# Nanobody substitutions against an FHA domain-containing protein

The target is an FHA domain-containing protein from Chloroflexota: MIALSSLHDIVAACANAAPLGIGGLAGLLGLFSRRRSPRAPAAYLLIGGKRFPLNEPIRLGRTSWYRITGKSVADLAEDHAEIFRAPDGMWEARLLEGEHMFVDGRRSRHNRLRSGATISLGKSQQVVFQFVLQN

The starting nanobody, numbered sequentially rather than by an antibody scheme: QVQLQESGGGLVQPGGSLRLSCAASGTSVSINTMGWYRQAPGKERELVASITSGGRKNYAESVEGRFTISRDNVKNTLYLQMNSLKPEDTAMYYCRDLTTMSWGQGTQVTVSS

Predicted structure:
Amino acid sequence: MIALSSLHDIVAACANAAPLGIGGLAGLLGLFSRRRSPRAPAAYLLIGGKRFPLNEPIRLGRTSWYRITGKSVADLAEDHAEIFRAPDGMWEARLLEGEHMFVDGRRSRHNRLRSGATISLGKSQQVVFQFVLQN
Amino acid sequence: QVQLQESGGGLVQPGGSLRLSCAASGTSVSINTMGWYRQAPGKERELVASITSGGRKNYAESVEGRFTISRDNVKNTLYLQMNSLKPEDTAMYYCRDLTTMSWGQGTQVTVSS
Repeated sequence: MIALSSLHDIVAACANAAPLGIGGLAGLLGLFSRRRSPRAPAAYLLIGGKRFPLNEPIRLGRTSWYRITGKSVADLAEDHAEIFRAPDGMWEARLLEGEHMFVDGRRSRHNRLRSGATISLGKSQQVVFQFVLQN
Repeated sequence: QVQLQESGGGLVQPGGSLRLSCAASGTSVSINTMGWYRQAPGKERELVASITSGGRKNYAESVEGRFTISRDNVKNTLYLQMNSLKPEDTAMYYCRDLTTMSWGQGTQVTVSS
């Protein structure tokens, strides 16, 4: 059994049950840029006190949340929200199929994320996690 | 280990007030985002109020203006002041550390004439 040690591994396992084929898998022309890129801070989600690295955009929904936490939440859509890196390098959260997302308690459909932001999903806000940038 | 212990629930008449307390250990109410949730019979547990590490307070629409979340950093205790209580506020109330996703055991609030 392969251990799922990152959020992308867990979500990718869910997506492989119904792969879209148009994954955001990075086309990798980083052949000559490995050393030249400044090191961006590592990004992760803090879920239940555990760190889940963000290496790629992630879609959070009913199935992925269940696989991460073991909990089913009725007001979570299947592809509820996405956490992604915008072209300017900043991380953002946006609703996909979900109706409710909150960033630091304010309802939002799309928001830039600062380190330490608390995000909740669903009207009941039972789904909760933090976005963190590590120096 | 995070431990959250609620108290202050009880039976109260409509229009009355209660203050709930949540004593915390193994976590910090001043550093972590904290919240109060409630669950009426047959319903999903839902957020009632939250307070971020920076002190921003947020409330469910159904309780805004009547409930106030606060904390005492010295006592490491989270509070929910509930005023103008209505029968529909009847529920089990839970303290939650939103950073660790840890729950308290709950305290019952019953608003009934």

All structures and outcomes here come from computational prediction, not from measurement.

## CDR2 and CDR3 along the target's loops and strands

The first step is N58H in the binder's CDR2, where asparagine hydrogen-bonds to the backbone of target D104 and rests against G105. The variant scores far below the starting design, which remains the reference. It cannot be placed reliably on the target, perhaps because a rigid ring fits poorly so close to the loop's backbone.

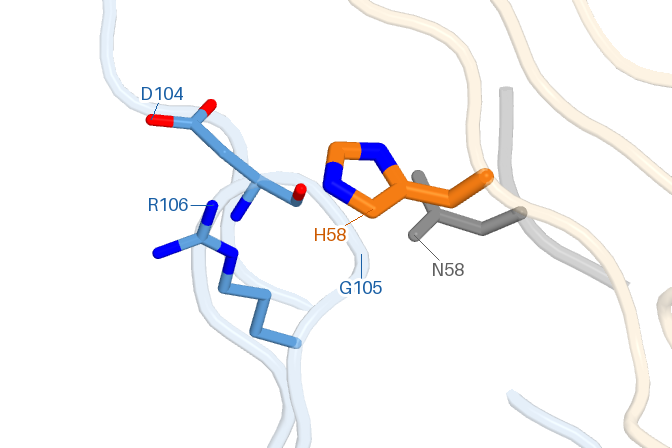
N58H near target D104, G105 and R106, with the old side chain gray, the new one orange and target residues blue. Throughout, dashed lines are the polar contacts of just the one model drawn; a bond that most other predictions lack is treated as absent in the text.

T99R changes a CDR3 threonine that forms a backbone-to-backbone hydrogen bond with target G49 and both hydrogen-bonds to and lies against Q130. This design is predicted to bind more tightly and becomes the reference. Arginine keeps the G49 bond but gives up Q130, so the contacts do not explain the gain.

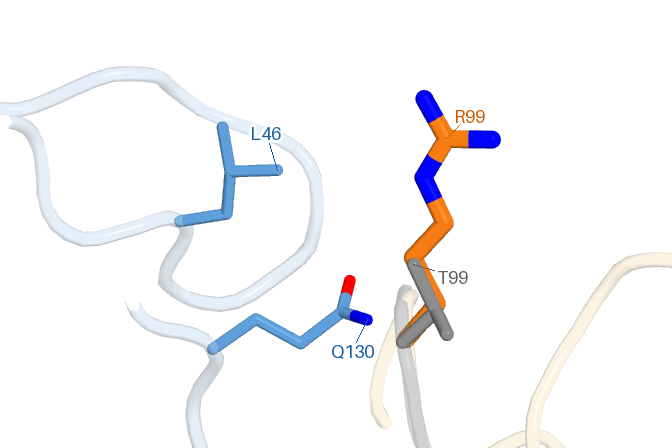
T99R with target L46 and Q130.

N58H comes up again, now alongside R99, replacing the same asparagine at target D104 and G105. The predicted effect is strongly negative, and the reference stands. As before, no dependable binding arrangement emerges.

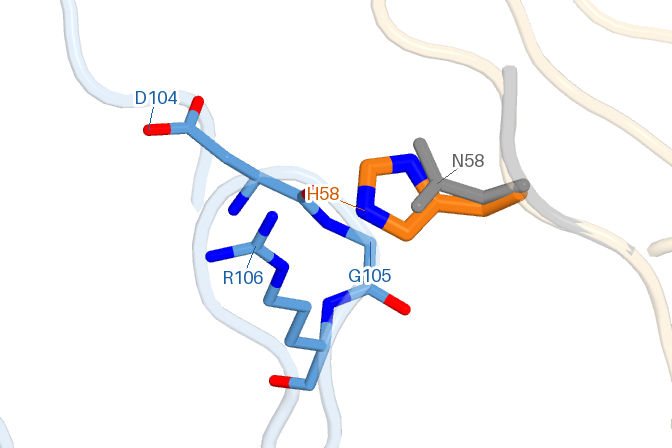
N58H laid onto the earlier design's pose, beside target D104, G105 and R106.

N58E puts an acid in place of that asparagine and its bond to the target D104 backbone. It is expected to hurt badly and is dropped. The complex is too uncertain to read, but glutamate cannot donate a side-chain hydrogen bond and may be repelled by D104.

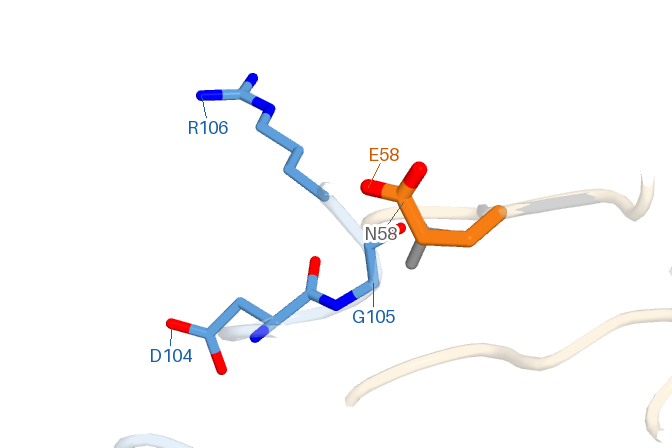
N58E superimposed on the earlier design's pose, with target D104, G105 and R106.

In CDR3, R96H replaces an arginine that hydrogen-bonds to the backbone of target Q126. The variant falls far below the reference, and R96 stays. No trustworthy pose is found; histidine is plausibly too short to reach the same backbone.

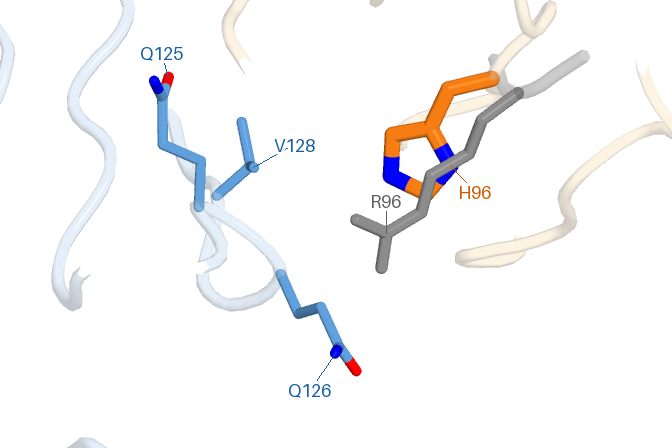
R96H beside target Q125, Q126 and V128.

L98I swaps the CDR3 leucine lying against target V128 for its isomer. The substitution is predicted to be severely damaging and is discarded. The binder's placement becomes uncertain, suggesting that shape matters here as well as hydrophobicity: isoleucine branches right next to the backbone.

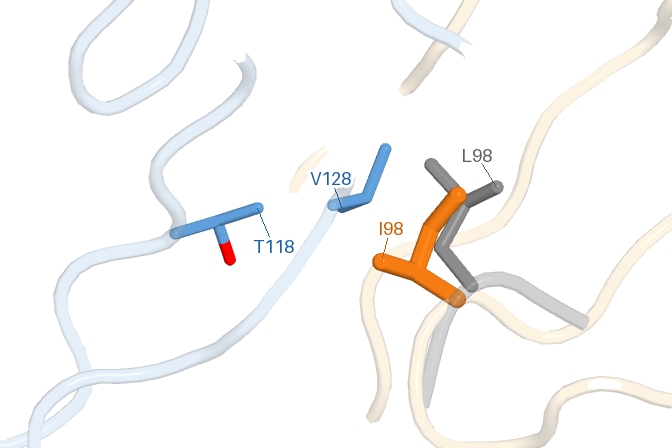
L98I with target T118 and V128.

Back in CDR2, R56E reverses the charge of an arginine that forms a salt bridge with target D104 while sitting near the positive R106 and R114. The design is predicted to bind far more weakly, so the reference holds. There is no reliable pose to inspect, but repulsion from D104 may outweigh any attraction to the target's arginines.

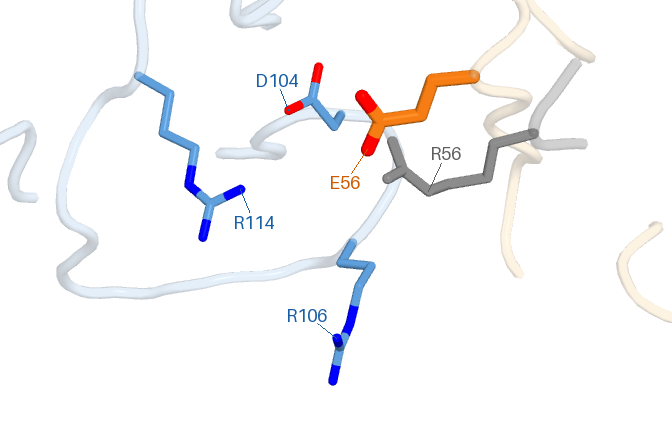
R56E among target D104, R106 and R114.

N58Q lengthens the amide that meets target D104 and G105 by one carbon. It scores below the reference and is set aside. Glutamine still rests on G105, but its hydrogen bonds go to the G105 backbone and Q125 instead of D104. Keeping the amide may be why it fares less badly than histidine or glutamate, while asparagine's length seems to fit best.

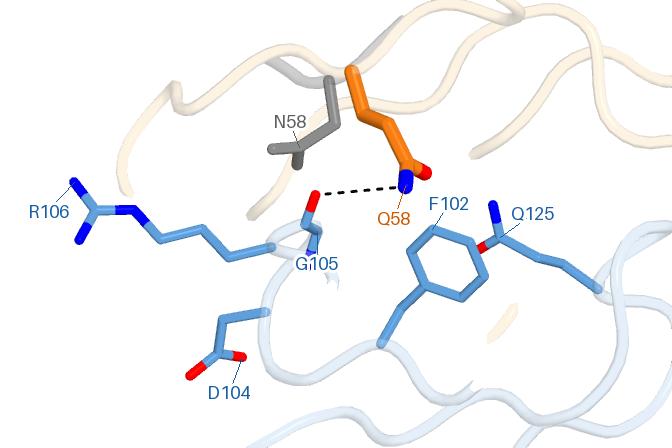
N58Q with target F102, D104, G105, R106 and Q125.

R56Y trades the arginine paired with target D104 for an aromatic residue. The predicted effect is negative, and R56 is retained. Tyrosine lies against target R106 and leaves D104 unpartnered; its bulky ring may suit this charged patch poorly.

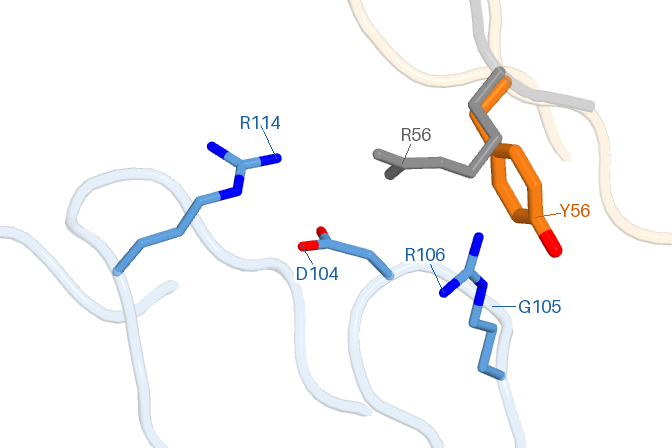
R56Y near target D104, G105, R106 and R114.

## CDR3 near target G48, and CDR2 near D104

M101L alters the CDR3 methionine nestled against target I47, G48, W65 and V128. It is predicted to be advantageous and joins T99R in the reference. Leucine touches only G48 and W65, so the gain does not come from wider contact. A less flexible hydrophobic side chain may cost less to hold in place.

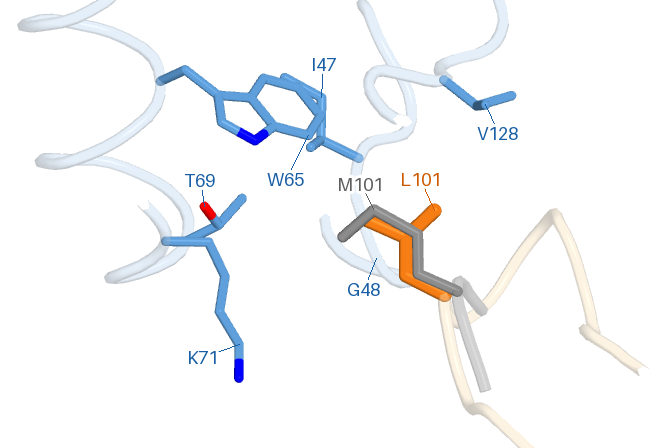
M101L with target I47, G48, W65, T69, K71 and V128.

R56N shortens the binder arginine, which in this reference leans on target D104 and hydrogen-bonds to its backbone. The substitution is predicted to be tolerated, with about the same outcome, and the reference is unchanged. Asparagine makes no lasting contact with the target. Arginine's contacts thus look dispensable, and the earlier losses probably reflect what glutamate and tyrosine introduce.

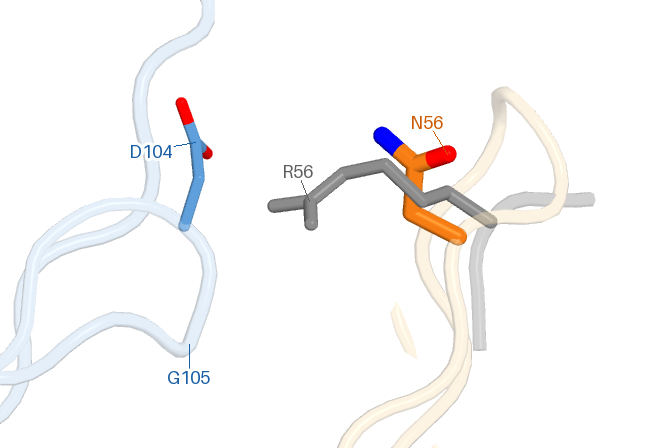
R56N beside target D104 and G105.

T100Y enlarges a CDR3 threonine that only grazes target G48 and G49. It is expected to hurt and is not kept. Tyrosine does settle against both glycines, and binder L101 picks up target T69. These added contacts leave the decline unexplained.

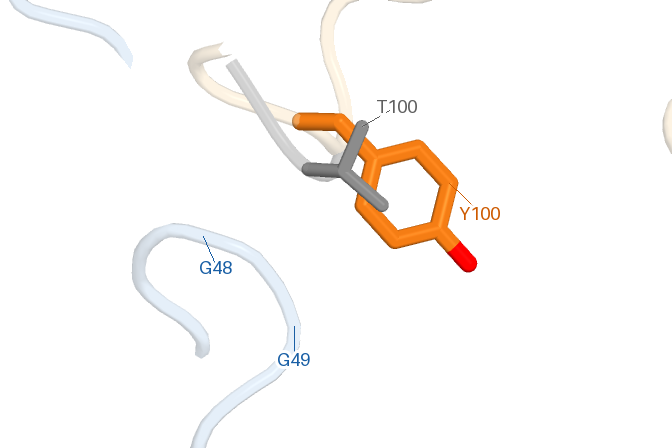
T100Y next to target G48 and G49.

## CDR1 on the target's strands

T33W replaces a CDR1 threonine that, in the current reference, just brushes target T118. The variant is predicted to bind more tightly and is carried forward with T99R/M101L. Tryptophan spreads across T118, V128, F129 and Q130, and binder R56 regains its salt bridge with target D104. The broad ring probably covers strand surface that threonine leaves exposed.

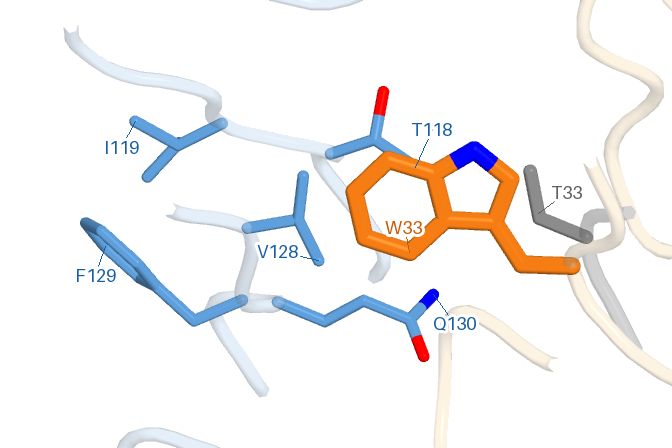
T33W with target T118, I119, V128, F129 and Q130.

W33S exchanges that ring, with its contacts at target T118 and V128 through Q130, for a small polar side chain. It scores far below the reference, which keeps W33. Serine hardly reaches T118, and binder R56 now sits close to the like-charged target R106. Losing the cover over the strands is the likely main cost.

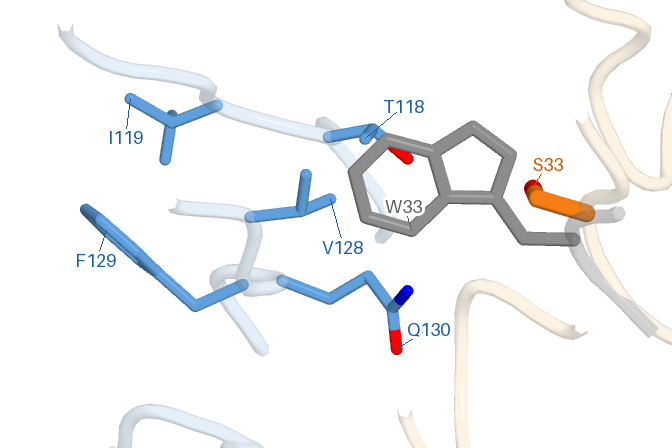
W33S facing target T118, I119, V128, F129 and Q130.

W33Y puts a smaller aromatic in place of the tryptophan spanning the same target strands. Its predicted effect is negative, though milder than serine's, and it is dropped. Tyrosine holds T118 and V128 but misses F129 and Q130, which suggests that this site rewards ring area.

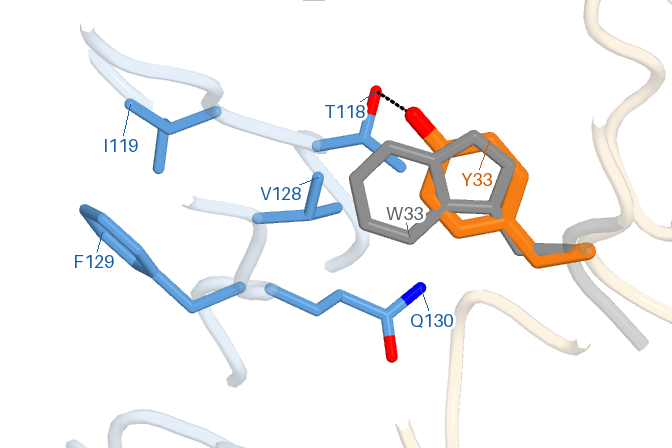
W33Y alongside target T118, I119, V128, F129 and Q130.

## CDR3 at target W65 and V128

L101G removes the binder side chain resting on target G48 and W65. It is expected to hurt greatly, so leucine stays. Glycine keeps no stable contact, and binder R99 loses a backbone hydrogen bond to target G48 that the reference has. The leucine may help seat the neighbouring CDR3 backbone.

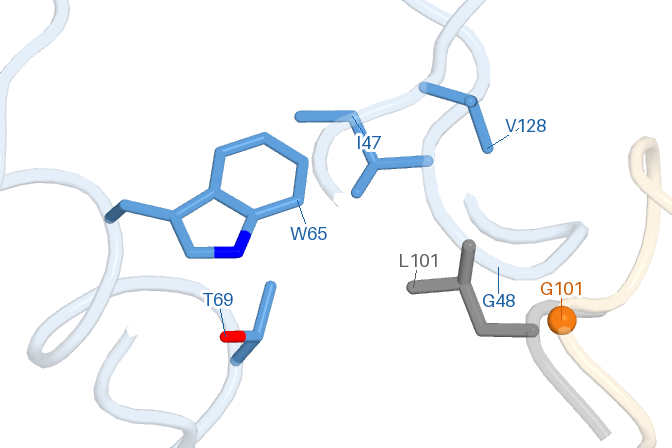
L101G with target I47, G48, W65, T69 and V128.

L101V offers a shorter hydrophobic residue at the same G48 and W65 site. This design is predicted to bind much more weakly and is not adopted. Valine only skims G48, and both the R99 bond to target G48 and the R56 salt bridge with target D104 disappear. Reaching W65, as methionine and leucine do, appears to be important.

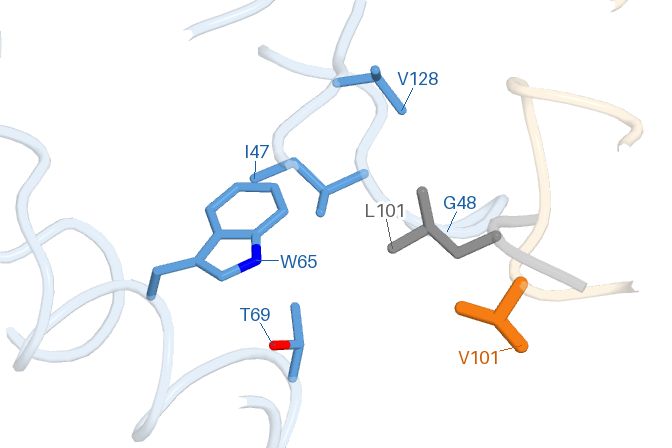
L101V near target I47, G48, W65, T69 and V128.

L98V shortens the binder leucine that contacts target V128. It scores far below the reference, and L98 remains. Valine still meets V128, but binder Y37 no longer packs against target Q126, and binder L101 loses W65. Like isoleucine, valine branches at the β-carbon, which may shift CDR3 and disturb nearby packing.

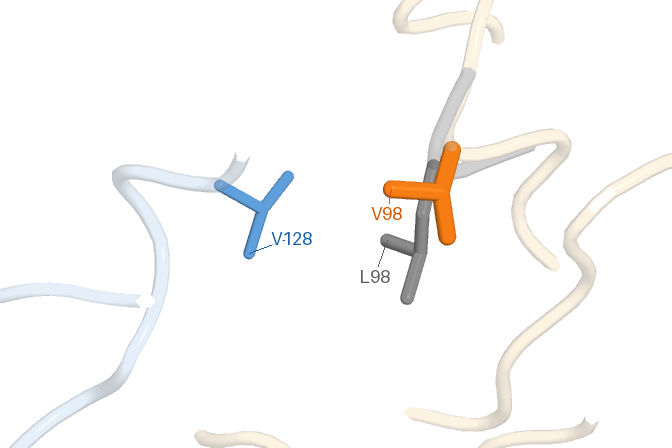
L98V beside target V128.

## What the predictions favor

The best design, T33W/T99R/M101L, scores far above the start and has a confidently predicted interface: QVQLQESGGGLVQPGGSLRLSCAASGTSVSINWMGWYRQAPGKERELVASITSGGRKNYAESVEGRFTISRDNVKNTLYLQMNSLKPEDTAMYYCRDLRTLSWGQGTQVTVSS

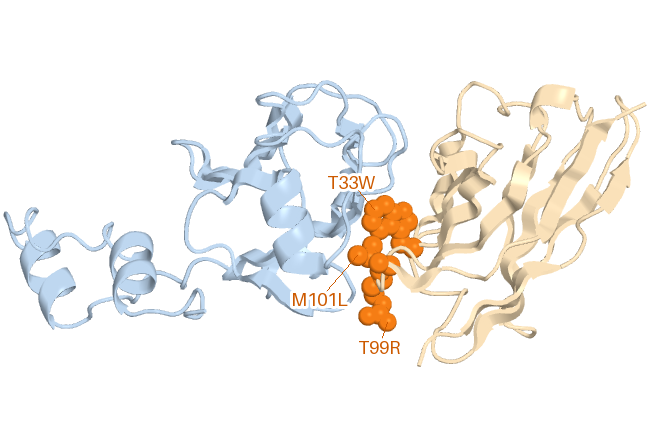
The whole final complex, with the target pale blue, the binder pale orange and side chains that differ from the start as orange spheres.

The predictions favor well-shaped hydrophobic side chains at binder positions 33, 98 and 101. Position 33 does best with tryptophan, covering target T118 and V128 through Q130. Position 98 wants leucine against V128, and position 101 wants a side chain long enough to reach W65, preferably leucine.

Much of the polar interface engages the target's backbone. Binder R96 bonds to Q126 and is worth keeping, as is the short amide of N58, which in the final model rests on G105. R99 pairs backbone to backbone with G48 and G49, and arginine is preferred to threonine there for unclear reasons. Position 56, by target D104, accepts arginine or asparagine. Framework residues Y37, R45, E46 and L47 hold the target's S124–Q126 loop, although no step tests them.

The models disfavor acids at binder positions 56 and 58, histidine at 58 or 96, glutamine at 58, β-branching at 98, small residues at 33 or 101, and tyrosine at 33, 56 or 100. More contact alone is not enough to improve predicted binding to this target.